# Redesigning a minibinder for restriction endonuclease subunit S

Our target was restriction endonuclease subunit S from Helicobacter heilmannii, possibly a single domain of it.

Target sequence: MEGLEHLPAGWGVKRLYDVAFQPKDRIRISHLTPKNYVGVDNLLQNGQGKREATFIPKGNAKTSGYAQNDILIGNIRPYLKKIWLADTEGGTNGDVVVLRVRNAGVVAPRFLYYVLRRDAFFDYMMRFIKGVKMPRGDKKAILNFKIPLPPLPEQHAIAA

Starting minibinder: MAYYEKMTPEELLQEAIEDILSYAEEYDNPEYVKSFAVSTIQDFYDTLKSKEEAQEEEEEEEEQ

All structures here were modeled, and every effect on binding is an estimate that no experiment has checked.

## Design 1

We begin at the binder's N-terminus, where p.Met1Lys left predicted binding essentially unchanged. Methionine had rested against target Asp119, while lysine only grazed target Asp119 and Asp123, forming no salt bridge. Binder Thr40 also lost its hydrogen bond to target Arg77, at no evident cost. The starting design remained the parent.

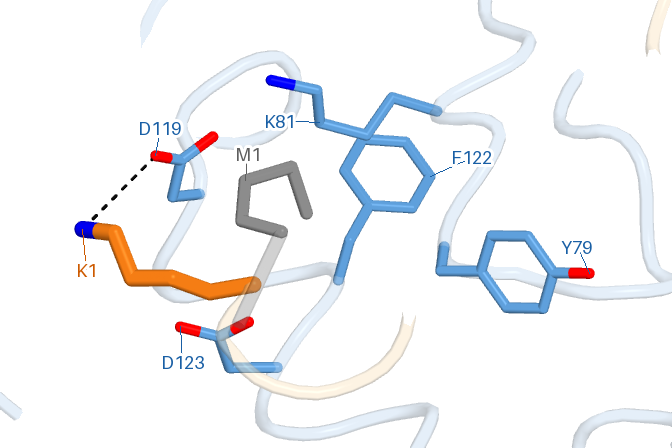
The p.Met1Lys site near target Asp119 and Asp123, with the old side chain gray, the new one orange and target residues blue. Here and below, any dashes link polar atoms that lie close in one sampled model; a bond that most other predictions lack is treated as absent in the text.

## Design 2

With p.Asn29Met/p.Thr40Met, predicted binding was weaker. In the parent, binder Asn29, between the helices, lay against target Phe55, and Thr40, in helix 2, hydrogen-bonded to target Arg77. The mutant could not be placed reliably, so we cannot say what either methionine did. Both were dropped.

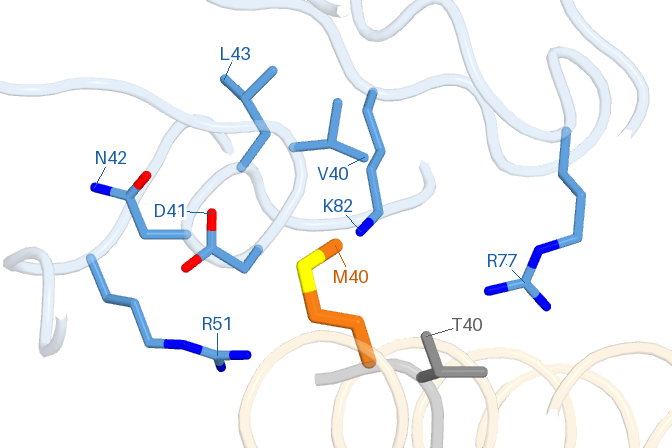
The p.Thr40Met site near target Val40, Asp41 and Arg77, with the variant laid onto the parent's pose.

## Design 3

Next came p.Glu15Trp/p.Thr40Asp, a comparable predicted binder. In helix 1, tryptophan preserved Glu15's hydrogen bond to target Tyr79 and spread across target Arg77, Tyr79 and Leu80. Binder Asp40 found no lasting partner, and binder Tyr3 and Tyr4 left target Met126 and Tyr79, respectively. Gains and losses may have canceled, and the parent stayed.

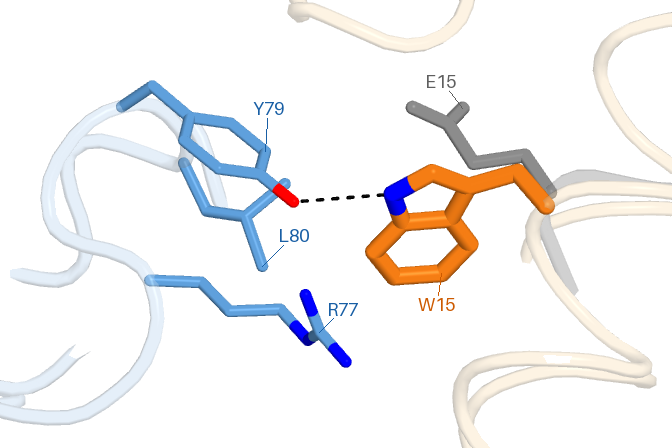
The p.Glu15Trp site beside target Arg77, Tyr79 and Leu80, with the old binder laid onto the new pose.

## Design 4

The pair p.Tyr3Phe/p.Glu15Gln made little difference to predicted binding. Phe3, in the binder's opening loop, lost the tyrosine's contacts with target Tyr79 and Met126. Binder Gln15 left Tyr79 too, hydrogen-bonding instead to the backbone of target Lys133. Meanwhile, binder Asp43 gained a salt bridge to target Arg77, perhaps compensating. Neither mutation was kept.

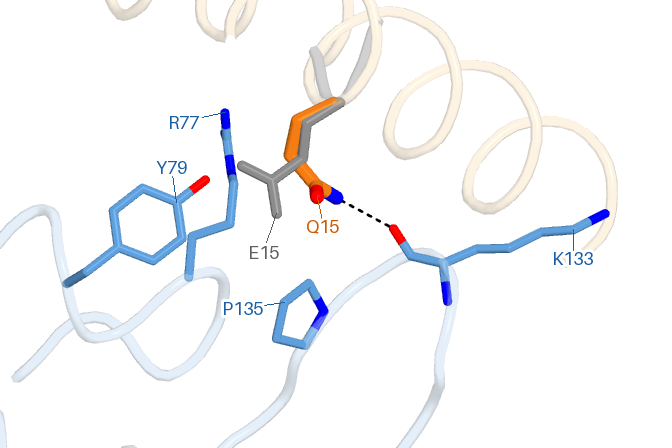
The p.Glu15Gln site with target Arg77, Tyr79, Lys133 and Pro135.

## Design 5

Combining p.Tyr27Asp/p.Thr40Asp gave a poorer predicted binder, which was set aside. The parent's loop residue Tyr27 had hydrogen-bonded to target Asp95, and its Thr40 to target Arg77; the mutant's position was too uncertain to read contacts. Since Asp40 had been tolerated in design 3, suspicion falls on Asp27, whose charge could repel Asp95, although it was never tested alone.

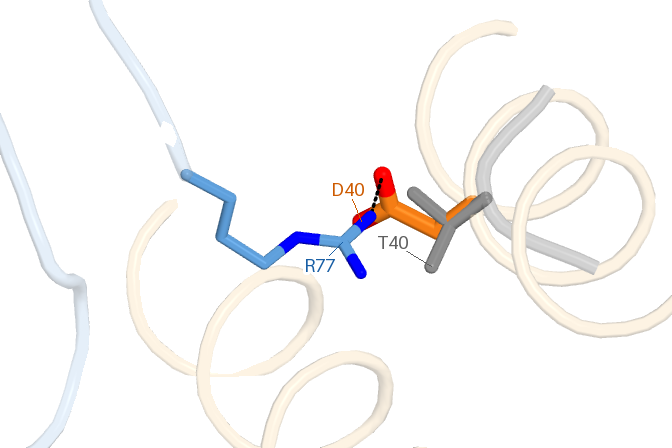
The p.Thr40Asp site with target Arg77.

## Design 6

For p.Glu18Asp/p.Asp46Trp, predicted binding was stronger, and this became the parent. Before and after, binder position 18 in helix 1 only brushed target Lys133, as did position 46 in helix 2 with target Gln45. A hydrogen bond appeared between binder Gln42 and target Arg51, but the contacts at the mutated sites don't explain the gain, and neither mutation can claim it alone.

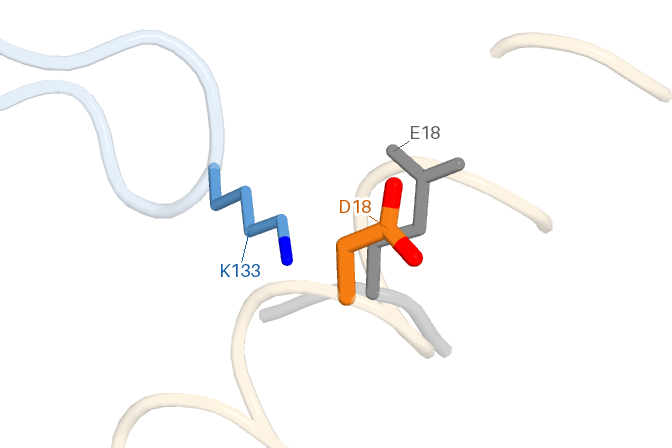
The p.Glu18Asp site with target Lys133.

## Design 7

Back near the N-terminus, p.Ala2Asn yielded an equivalent predicted binder. Alanine had made no consistent contact, and asparagine just reached target Asp123. So glancing a touch apparently added little, and we stayed with design 6.

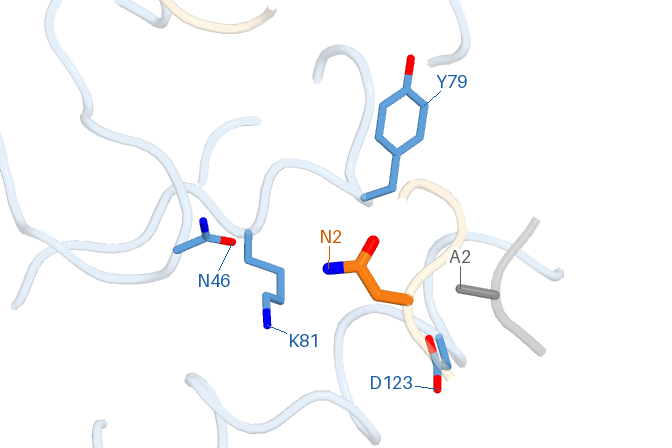
The p.Ala2Asn site near target Tyr79 and Asp123.

## Design 8

The mutation p.Asp19Ser, in helix 1, produced a far better predicted binder and the next parent. Look at what was given up: aspartate had formed a salt bridge with target Arg77. Serine retained only the packing against target Met134, while binder Glu15 settled onto target Pro135 and Ser35 onto target Asp41.

Why might losing a salt bridge help? A carboxylate pays to shed water beside a nonpolar side chain like methionine. A small, neutral residue plausibly avoided that cost and let the helices seat better.

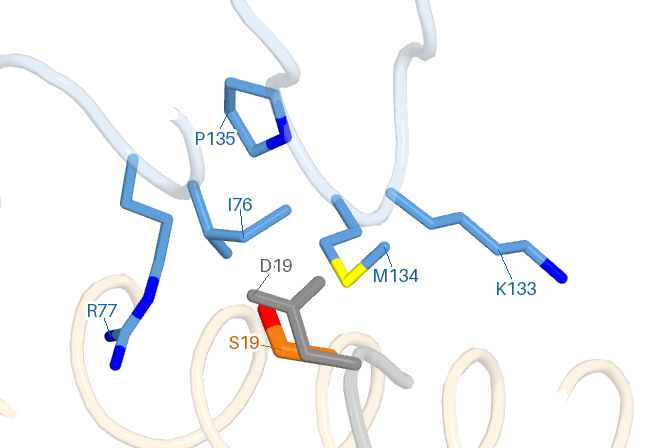
The p.Asp19Ser site among target Ile76, Arg77, Lys133, Met134 and Pro135.

## Design 9

Predicted binding was stronger with p.Ala16Ser/p.Tyr32Arg, and both were carried forward. Binder position 16, in helix 1, remained at the fringe of target Arg77. In helix 2, Arg32 packed against target Phe55 as tyrosine had, and added a salt bridge to target Asp95. Binder Phe36 also reached target Met134. Arginine's long chain and charged tip seem suited to an aromatic ring beside an acid, though its share of the gain was not isolated.

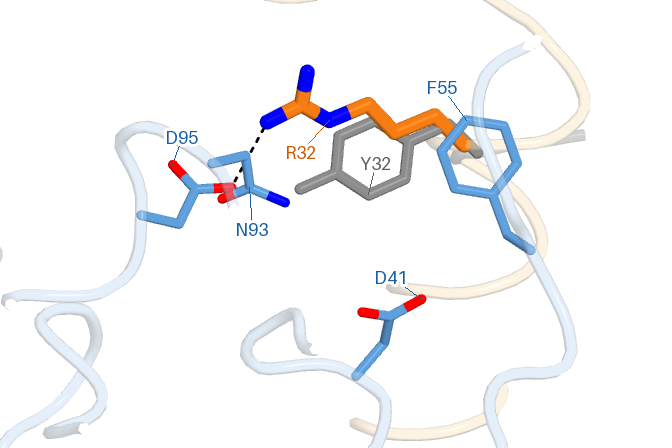
The p.Tyr32Arg site with target Asp41, Phe55, Asn93 and Asp95.

## Design 10

Between the helices, p.Asn29Asp left predicted binding where it was. Aspartate, nearly the same shape as asparagine, leaned on target Phe55 just as before, suggesting that the charge mattered little. Design 9 remained the parent.

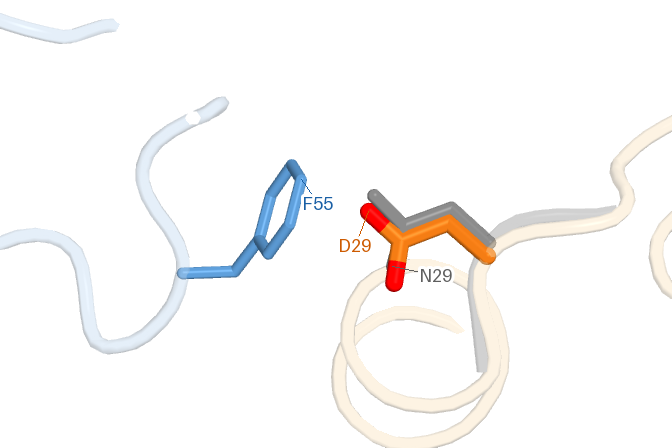
The p.Asn29Asp site with target Phe55.

## Design 11

With p.Leu12Arg/p.Glu31Lys, we had a similar predicted binder, so neither was adopted. Binder position 12, in helix 1, still packed against target Tyr79, and position 31, in helix 2, against target Phe55. These contacts probably relied on the side chains' hydrocarbon portions, whatever the charge. Elsewhere, binder Thr40 gained a hydrogen bond to target Arg77, while Asp43 lost one to target Gln45.

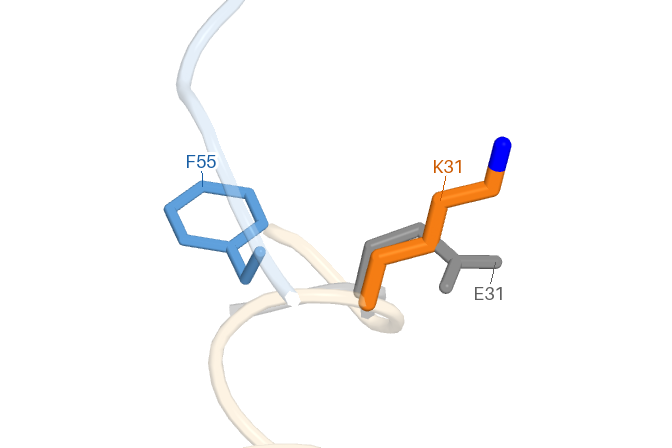
The p.Glu31Lys site with target Phe55.

## Design 12

Predicted binding held steady under p.Ser19Val/p.Glu31Leu, and the parent was retained. In that parent, Ser19 hydrogen-bonded to the backbone of target Lys133 and touched target Met134. Valine gave up the bond but packed against both Met134 and target Arg77, while binder Leu31 stayed on target Phe55. This fits the idea that position 19 benefited from being compact and uncharged, with the hydroxyl optional.

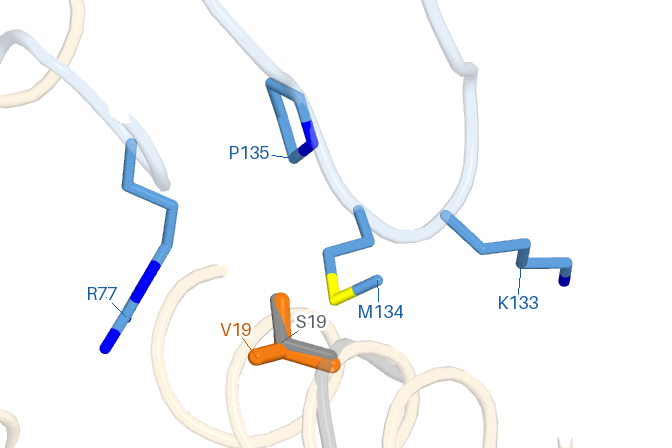
The p.Ser19Val site with target Arg77, Lys133, Met134 and Pro135.

## Design 13

The mutation p.Leu12Ile was neutral for predicted binding and was not kept. Leucine had touched target Tyr79, whereas isoleucine, branching nearer the backbone, held no regular contact. That piece of packing therefore looked dispensable.

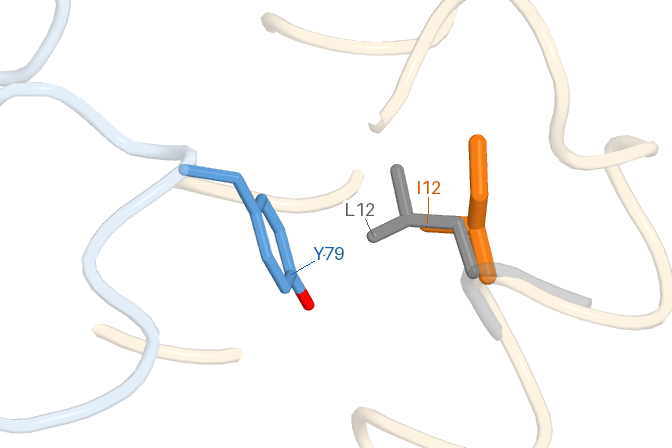
The p.Leu12Ile site with target Tyr79.

## Design 14

Now consider p.Leu12Ala/p.Asp43Gly, a far poorer predicted binder. Binder Ala12 lost touch with target Tyr79, but isoleucine had done so harmlessly. Binder Asp43, in helix 2, had hydrogen-bonded to target Gln45, formed salt bridges with target Arg77 and Lys82, and packed against target Leu80. Glycine kept only a faint touch on Gln45, and it also tends to destabilize helices. Position 43 was thus the likelier cause, though not tested alone. Both mutations were discarded.

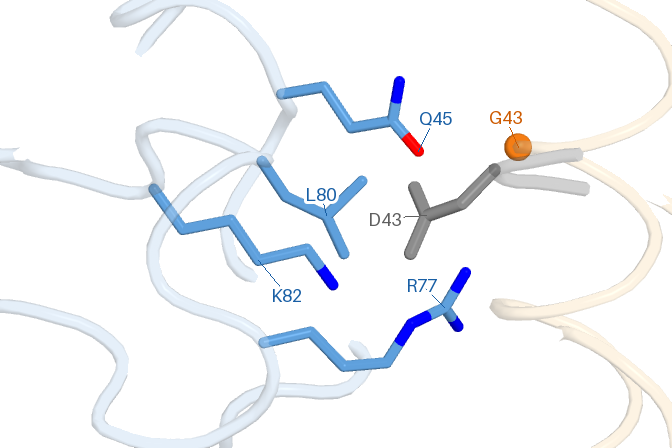
The p.Asp43Gly site with target Gln45, Arg77, Leu80 and Lys82.

## Design 15

In helix 2, p.Gln42Arg hardly shifted predicted binding. Glutamine's hydrogen bond to target Arg51 gave way to two positive charges close together. We might have expected a penalty, and the contacts don't explain its absence. The parent was unchanged.

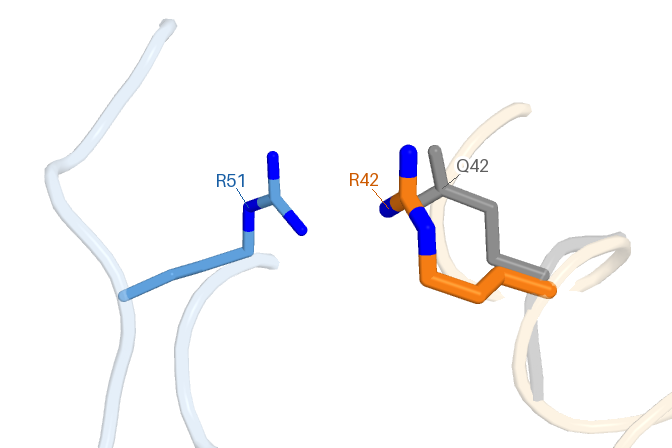
The p.Gln42Arg site with target Arg51.

## Design 16

With p.Tyr3Trp, predicted binding matched the parent's. Binder Tyr3 had no persistent contact in that parent, while the larger tryptophan lay against target Tyr79 and Met126. As in design 4, contacts from this loop seemed to count for little, and tyrosine stayed.

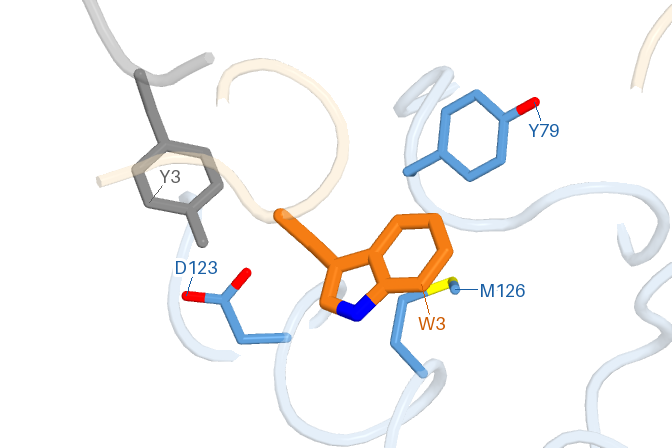
The p.Tyr3Trp site near target Tyr79, Asp123 and Met126, with the old binder laid onto the new pose.

## Design 17

The helix 2 pair p.Gln42Glu/p.Thr47Leu gave a better predicted binder and was kept. Binder Glu42 turned a hydrogen bond with target Arg51 into a salt bridge. Leu47 exchanged threonine's hydrogen bond to target Gln45 for hydrophobic packing on target Tyr79 and Leu80. Binder Trp46 settled against target Gln45 and Asn46, and Glu15 paired with target Arg77 as Asp43 let go of it. Both new side chains suited their neighbors, but their contributions could not be separated.

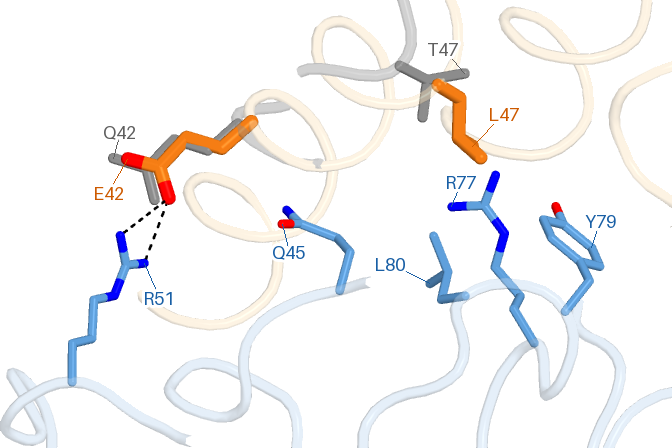
The p.Gln42Glu/p.Thr47Leu sites with target Gln45, Arg51, Arg77, Tyr79 and Leu80.

## The resulting binder

Design 17 was the best overall, a far better predicted binder than the start, with a confidently modeled interface. It carried p.Ala16Ser/p.Glu18Asp/p.Asp19Ser/p.Tyr32Arg/p.Gln42Glu/p.Asp46Trp/p.Thr47Leu.

Final sequence: MAYYEKMTPEELLQESIDSILSYAEEYDNPERVKSFAVSTIEDFYWLLKSKEEAQEEEEEEEEQ

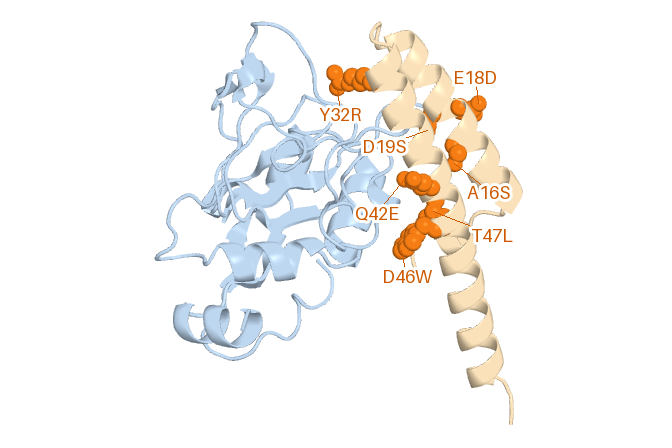
The whole final complex, with the target pale blue, the binder pale orange and side chains that differ from the start as orange spheres.

## What this target wants

So what should you take away? The predictions favored a compact, uncharged residue at binder position 19, against target Met134, the clearest single-mutation lesson. Nearby, binder Tyr23 and Phe36 covered target Ile76 and Met134, while Ser35 hydrogen-bonded to target Asp41 and Thr54, although those binder positions were never varied.

Around that center, the favored designs matched charges: binder Asp43 with target Lys82, Glu42 with target Arg51, and Arg32 with target Asp95, which also hydrogen-bonded to binder Tyr27. They placed nonpolar bulk along helix 2, with Leu47 on target Tyr79 and Leu80, and Trp46 on target Gln45 and Asn46. These preferences came from paired mutations and are less certain.

The predictions argued against aspartate at binder position 19 and, more tentatively, against glycine at 43, aspartate at 27, and methionines together at 29 and 40. Extra contacts from the N-terminal loop brought no predicted gain, so the models favor concentrating on fit and charge along the two helices.